# Designing a nanobody against a Micromonospora DUF3558 protein

The target is a DUF3558 domain-containing protein from Micromonospora: MLDFRPLSEVFGAVGRQQHQARAVGGTSNLTCASTLGQLPHGVVVTVQATVGPPDSGRVMYEGLRRVYDETESLTDIAELGAGAYQYDDAAGRHVVVYDANLYLTLTAAPLRLNAAPRNDLAEPMSHVAAAALTALRA

The starting nanobody, numbered sequentially along its chain: DVQLQASGGGSVQAGGSLRLSCVASQNILPFTVMGWYRQVPGSQRERVALIAGFFAIYAGSVEGRFTISRDNAKNSIYLQMNNLKPEDSAVYYCRAIGRGDYWGQGTQVTVSS

Predicted complex (target, then binder):
Amino acid sequence: MLDFRPLSEVFGAVGRQQHQARAVGGTSNLTCASTLGQLPHGVVVTVQATVGPPDSGRVMYEGLRRVYDETESLTDIAELGAGAYQYDDAAGRHVVVYDANLYLTLTAAPLRLNAAPRNDLAEPMSHVAAAALTALRA
Amino acid sequence: DVQLQASGGGSVQAGGSLRLSCVASQNILPFTVMGWYRQVPGSQRERVALIAGFFAIYAGSVEGRFTISRDNAKNSIYLQMNNLKPEDSAVYYCRAIGRGDYWGQGTQVTVSS
Repeated sequence: MLDFRPLSEVFGAVGRQQHQARAVGGTSNLTCASTLGQLPHGVVVTVQATVGPPDSGRVMYEGLRRVYDETESLTDIAELGAGAYQYDDAAGRHVVVYDANLYLTLTAAPLRLNAAPRNDLAEPMSHVAAAALTALRA
Repeated sequence: DVQLQASGGGSVQAGGSLRLSCVASQNILPFTVMGWYRQVPGSQRERVALIAGFFAIYAGSVEGRFTISRDNAKNSIYLQMNNLKPEDSAVYYCRAIGRGDYWGQGTQVTVSS
């Protein structure tokens, strides 16, 4: 389903994947989660995607970006979807991306409570997000 | 030029429940981000809950107690607030964020010990 290999090379073995899908009124929401590695260094990686009518990804992205920009430090990610950014908070590291009618978020939440975000996650997370965009558009 | 009308506030004892409503004056573009903020005098408005499509996002202080929902046929969002605490007392504002950024008039929620 989703390819977590870029992150598994950092954290270790991919655990059991869990998938949940909902569809209401022509809109689909998919949530996929997996544990990578184990305590104290592992993470839970969650992908959430919404696929809706034309332009819905952009509308969600622009609105939520404005909201998060009020409270978080956002960093743009070049050449990922039509627009993307990352930020860190208490729950972990987040990547947000849209492309047309697709809105996607990727979160790496450390298994160890209050762990600081690792600096070496930006590239692996961007690769996982890019693979997810490809898989959801196929 | 979207107008938002919030209602449903009131006074309740701690542990009680209230349901807030916010109706938009016109059909909002699909997947417009909508949500609830609250403010006590002398503080900044704080985010309480947001909804966009299926995504609902909550402040940590209300997670598990509050539920945001949307009824597209009625152009409305709702905030079900359960197990209310005195620290939930505030003016609650609804917000819509799309091409523009719109705020409703507030509705007062007062929770007594």

Every structure and binding effect below is computed rather than measured.

## The binder's CDR1 and CDR3

Problem: Is the P30->R, T32->D design a stronger binder than the reference, the starting nanobody?

Solution: No, it is predicted to be far weaker. In CDR1, P30 has no stable target contact and T32 only grazes target V59. The design yields no reliable pose, so contacts cannot explain the loss.

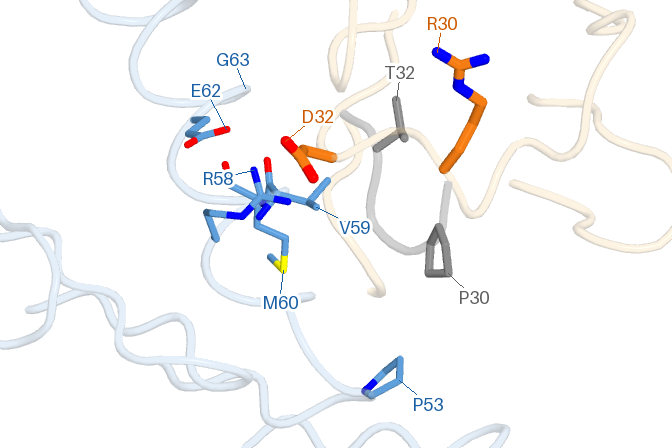
P30->R and T32->D overlaid on the reference pose near target P53 and V59, with old side chains gray, new ones orange and target residues blue. These views use one predicted model apiece and draw its polar contacts as dashes; only those that persist from model to model count as bonds in the text.

Problem: Are T32->S and I97->G tolerated without loss of affinity?

Solution: No, predicted affinity falls. S32 grazes target V59 as threonine does. In CDR3, I97 rests against target helix residues G63 and R66, whereas glycine only brushes R66. Lost packing probably outweighs binder F55's new contact with target T105.

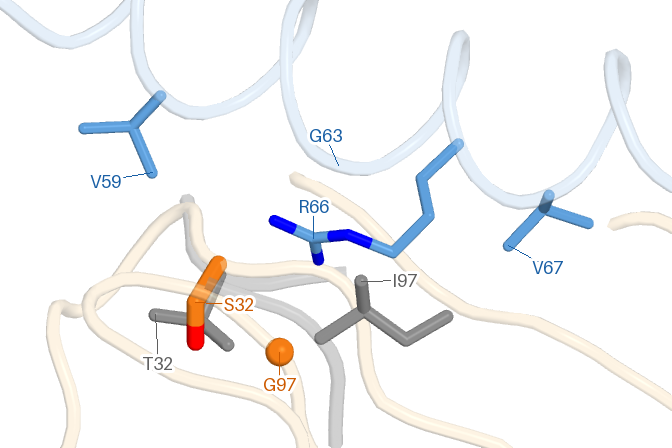
T32->S and I97->G with target V59, G63 and R66.

Problem: Estimate whether P30->G with T32->D improves, impairs or maintains binding.

Solution: It is predicted to impair binding severely. Neither original residue contributes much contact, yet no dependable pose emerges. Both designs that replace P30 also carry D32, so lost proline rigidity and added negative charge remain equally possible causes.

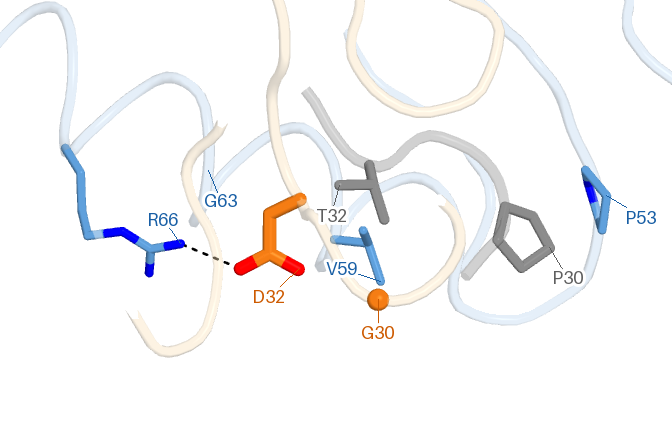
P30->G and T32->D near target P53, V59 and G63.

## Aromatic and charged side chains at the interface

Problem: What do F54->W and R95->K do to binding?

Solution: Decline, by prediction. In CDR2, F54 spreads over target R22, A23, V24, T27, S28 and N29, mostly strand residues. Tryptophan keeps only V24 and N29, hydrogen-bonding to the latter. In CDR3, K95 loses arginine's salt bridge to target E70 despite retaining the charge. Either loss could matter.

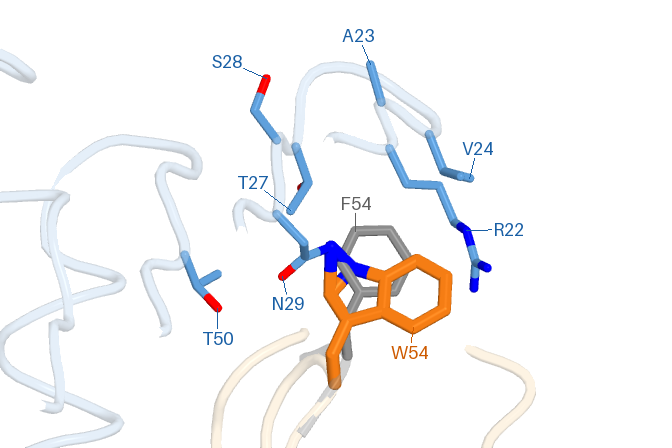
F54->W with target R22, V24, T27 and N29.

Problem: Does the F31->E, D101->E design bind more strongly than the reference?

Solution: No, it is expected to be weaker, and its pose is uncertain. F31 covers target T27, P53, S56 and M60, a partly hydrophobic patch that probably suits glutamate poorly. E101 keeps the negative charge that D101 places near target E70.

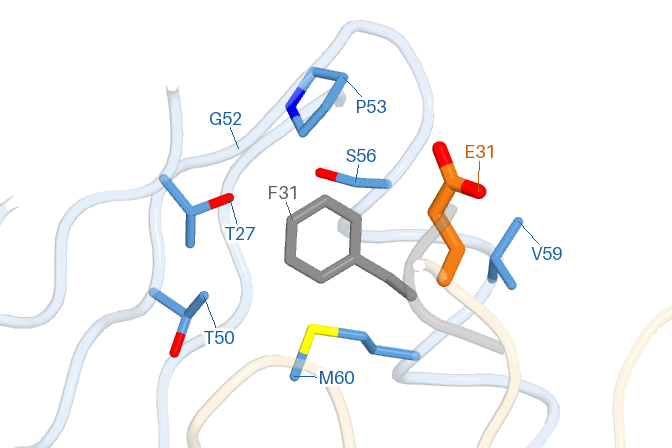
F31->E with target T27, P53, S56 and M60.

Problem: Can the binder take R99->Q and D101->Y without losing affinity?

Solution: No, predicted affinity drops sharply. In CDR3, R99 only skims target R66, and D101 lies near the like-charged target E70. Removing both charges might seem helpful, but no trustworthy pose results, leaving the loss unexplained.

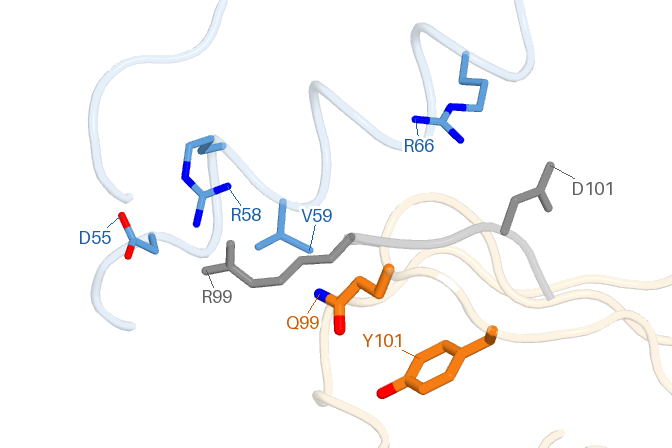
R99->Q and D101->Y near target R58, V59 and R66.

## CDR2 and the target's strands

Problem: Would F55->L with I97->L improve, impair or maintain binding?

Solution: It is predicted to improve binding, and this design becomes the reference. L55 keeps phenylalanine's partners, target Q48, M60 and Y103, suggesting that this site needs no ring. Position 97 moves from target G63 and R66 to R66 and V67, while binder F54 loses target R22. Leucine may fit better at either position, but the contacts do not show which.

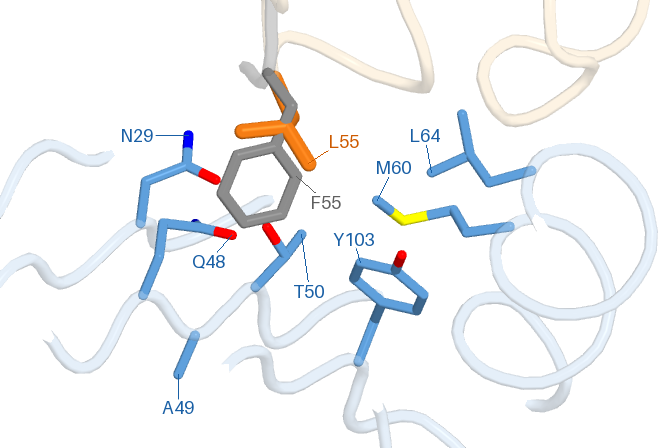
F55->L with target Q48, M60 and Y103.

Problem: Describe the binding consequence of F54->L with G98->F.

Solution: Improvement, as modelled, so both mutations join the reference. F54 now touches only target V24 and T27. Leucine keeps both and adds packing and a backbone hydrogen bond to target N29. In CDR3, G98 skims target R66, while F98 has no lasting contact. The gain plausibly comes from L54, although F98 could act through loop shape.

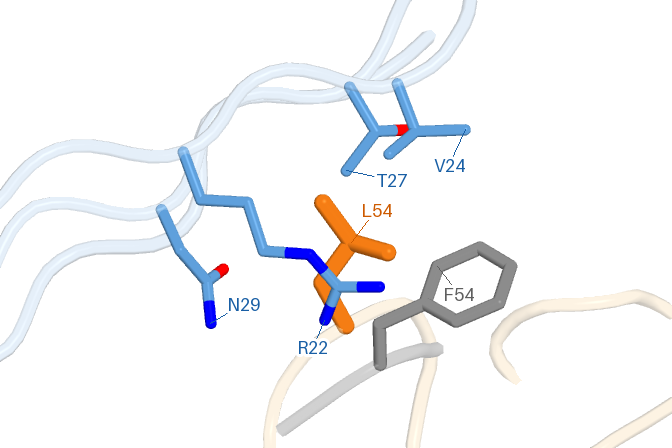
F54->L with target V24, T27 and N29.

Problem: Is the L54->T, L55->R design a stronger binder than the reference?

Solution: No, it is predicted to be weaker. T54 retains target V24 and a hydrogen bond to N29 but loses packing on T27 and N29. R55 keeps target Q48 and Y103 and hydrogen-bonds to T105, but leaves M60. Polar bonds apparently fail to replace the leucines' packing.

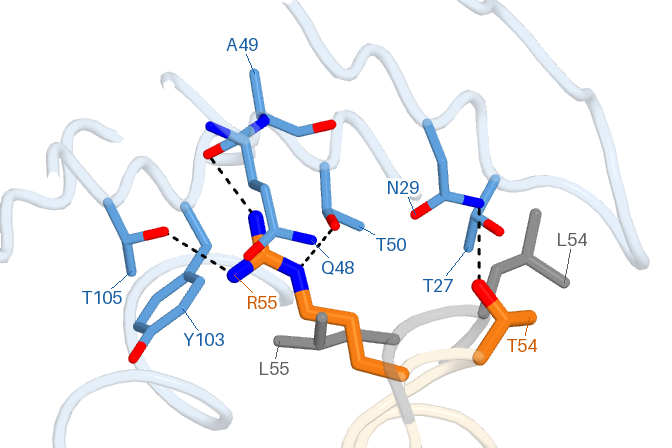
L54->T and L55->R with target T27, N29, Q48 and T105.

Problem: Are T32->N and G53->L tolerated without loss of affinity?

Solution: Yes, predicted affinity even improves, and both enter the reference. N32 grazes target V59 much as threonine does. G53 has no stable contact, whereas leucine reaches target T27, T50, P53 and M60. Filling this space between strands and helix with a nonpolar side chain is the likeliest explanation, though the mutations are not tested separately.

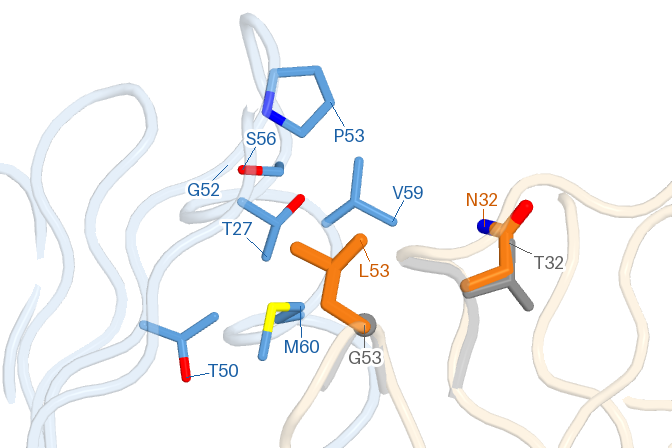
G53->L and T32->N with target T27, T50, P53, V59 and M60.

Problem: Estimate whether L54->F with L55->F improves, impairs or maintains binding.

Solution: It is expected to impair binding greatly. L54 now spans target R22, V24, T27, S28 and N29, and phenylalanine gives up T27 and S28. F55 keeps target Q48 and Y103 but trades M60 for L64, while binder L53 loses target P53. Restoring the original rings may crowd a loop that now holds L53.

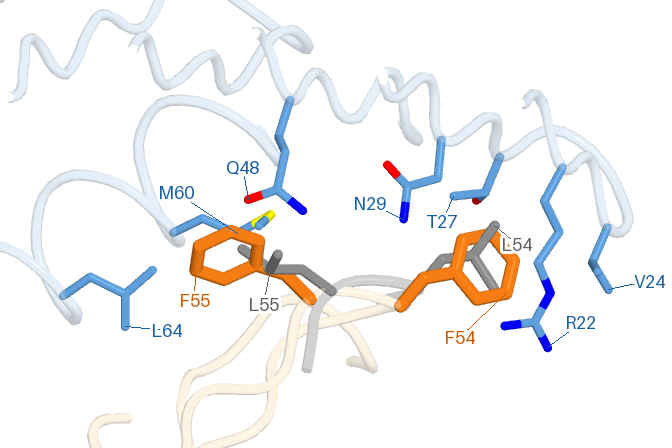
L54->F and L55->F with target V24, T27, Q48, M60 and L64.

## The target's helix and neighboring strands

Problem: Which word describes the effect of L50->Q with L55->S on binding?

Solution: Decline, predicted to be steep. In CDR2, L50 lightly touches target L64 and V67, and L55 sits against target Q48, M60 and Y103. No credible pose is found, but polar replacements would probably cover these largely hydrophobic surfaces poorly.

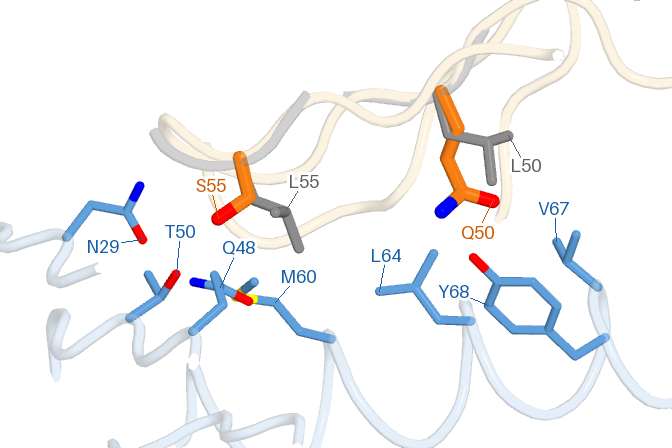
L50->Q and L55->S overlaid on the reference pose near target Q48, M60, L64 and V67.

Problem: Does the L54->T, D101->W design bind more strongly than the reference?

Solution: No, computed binding is weaker. W101 replaces a like-charge approach to target E70 with packing on R66, V67 and E70. However, the pose shifts, and binder L53 loses target T50. Of leucine's broad strand contact, T54 keeps only target T27 and a hydrogen bond to N29. Any benefit from tryptophan may be masked.

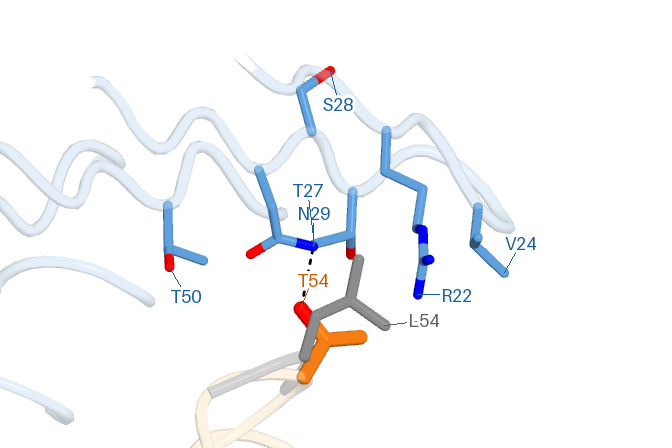
L54->T with target R22, V24, T27 and N29.

Problem: Can the binder accept F31->L and L53->I without losing affinity?

Solution: No, a large loss is predicted. L31 keeps target P53 and S56 but loses phenylalanine's reach to V59 and M60. I53 keeps target T27 and M60 but exchanges T50 and P53 for S56. All these side chains are hydrophobic, so size and branching appear to matter too.

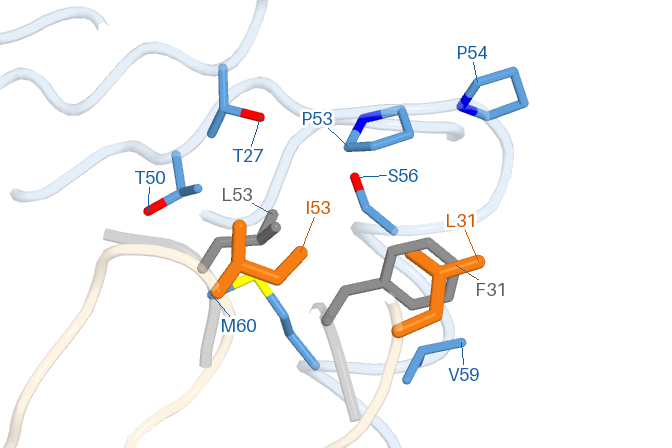
F31->L and L53->I with target T50, P53, V59 and M60.

Problem: Would V33->H with L54->F improve, impair or maintain binding?

Solution: It is predicted to impair binding badly, with no reliable pose. In CDR1, V33 lies against target G63 and L64, where a larger, polar histidine may not fit. Phenylalanine could also disturb L54's broad strand contact, so the blame cannot be assigned.

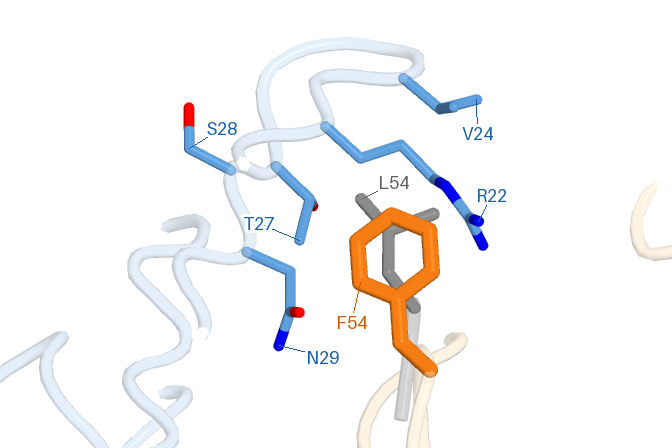
L54->F with target R22, V24, T27, S28 and N29.

## What the target wants from a binder

The best design carries T32->N, G53->L, F54->L, F55->L, I97->L and G98->F. It is predicted to bind far better than the starting nanobody, with a confidently modelled interface.

Its sequence: DVQLQASGGGSVQAGGSLRLSCVASQNILPFNVMGWYRQVPGSQRERVALIALLLAIYAGSVEGRFTISRDNAKNSIYLQMNNLKPEDSAVYYCRALFRGDYWGQGTQVTVSS

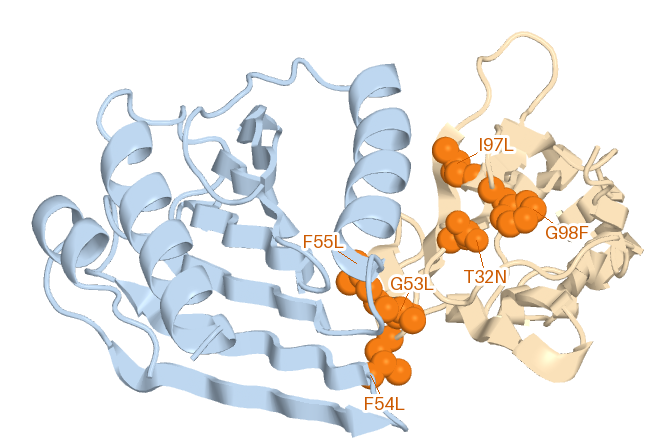
The final complex, with the target pale blue, the binder pale orange and mutated side chains as orange spheres.

The predictions favor nonpolar coverage of the target's helix and adjacent strands, although paired mutations leave individual preferences tentative. Three CDR2 leucines form the core: L53 against target T27, T50, P53 and M60, L54 across the strands around target V24 and N29, and L55 against target Q48, M60 and Y103.

Along the helix, the models favor aromatic F31 over target V59 and M60, small V33 at target G63 and L64, and aliphatic L97 beside target R66. Binder R95 supplies a salt bridge to target E70, and framework R47 rests on target V67 and Y68.

The predictions argue against polar residues at binder positions 54 and 55, rings there once L53 is present, and trimming F31 or the side chain at 97. They also discourage replacing P30 while introducing D32. Binder D101 remains near the like-charged target E70, but no design that replaces it is predicted to bind better.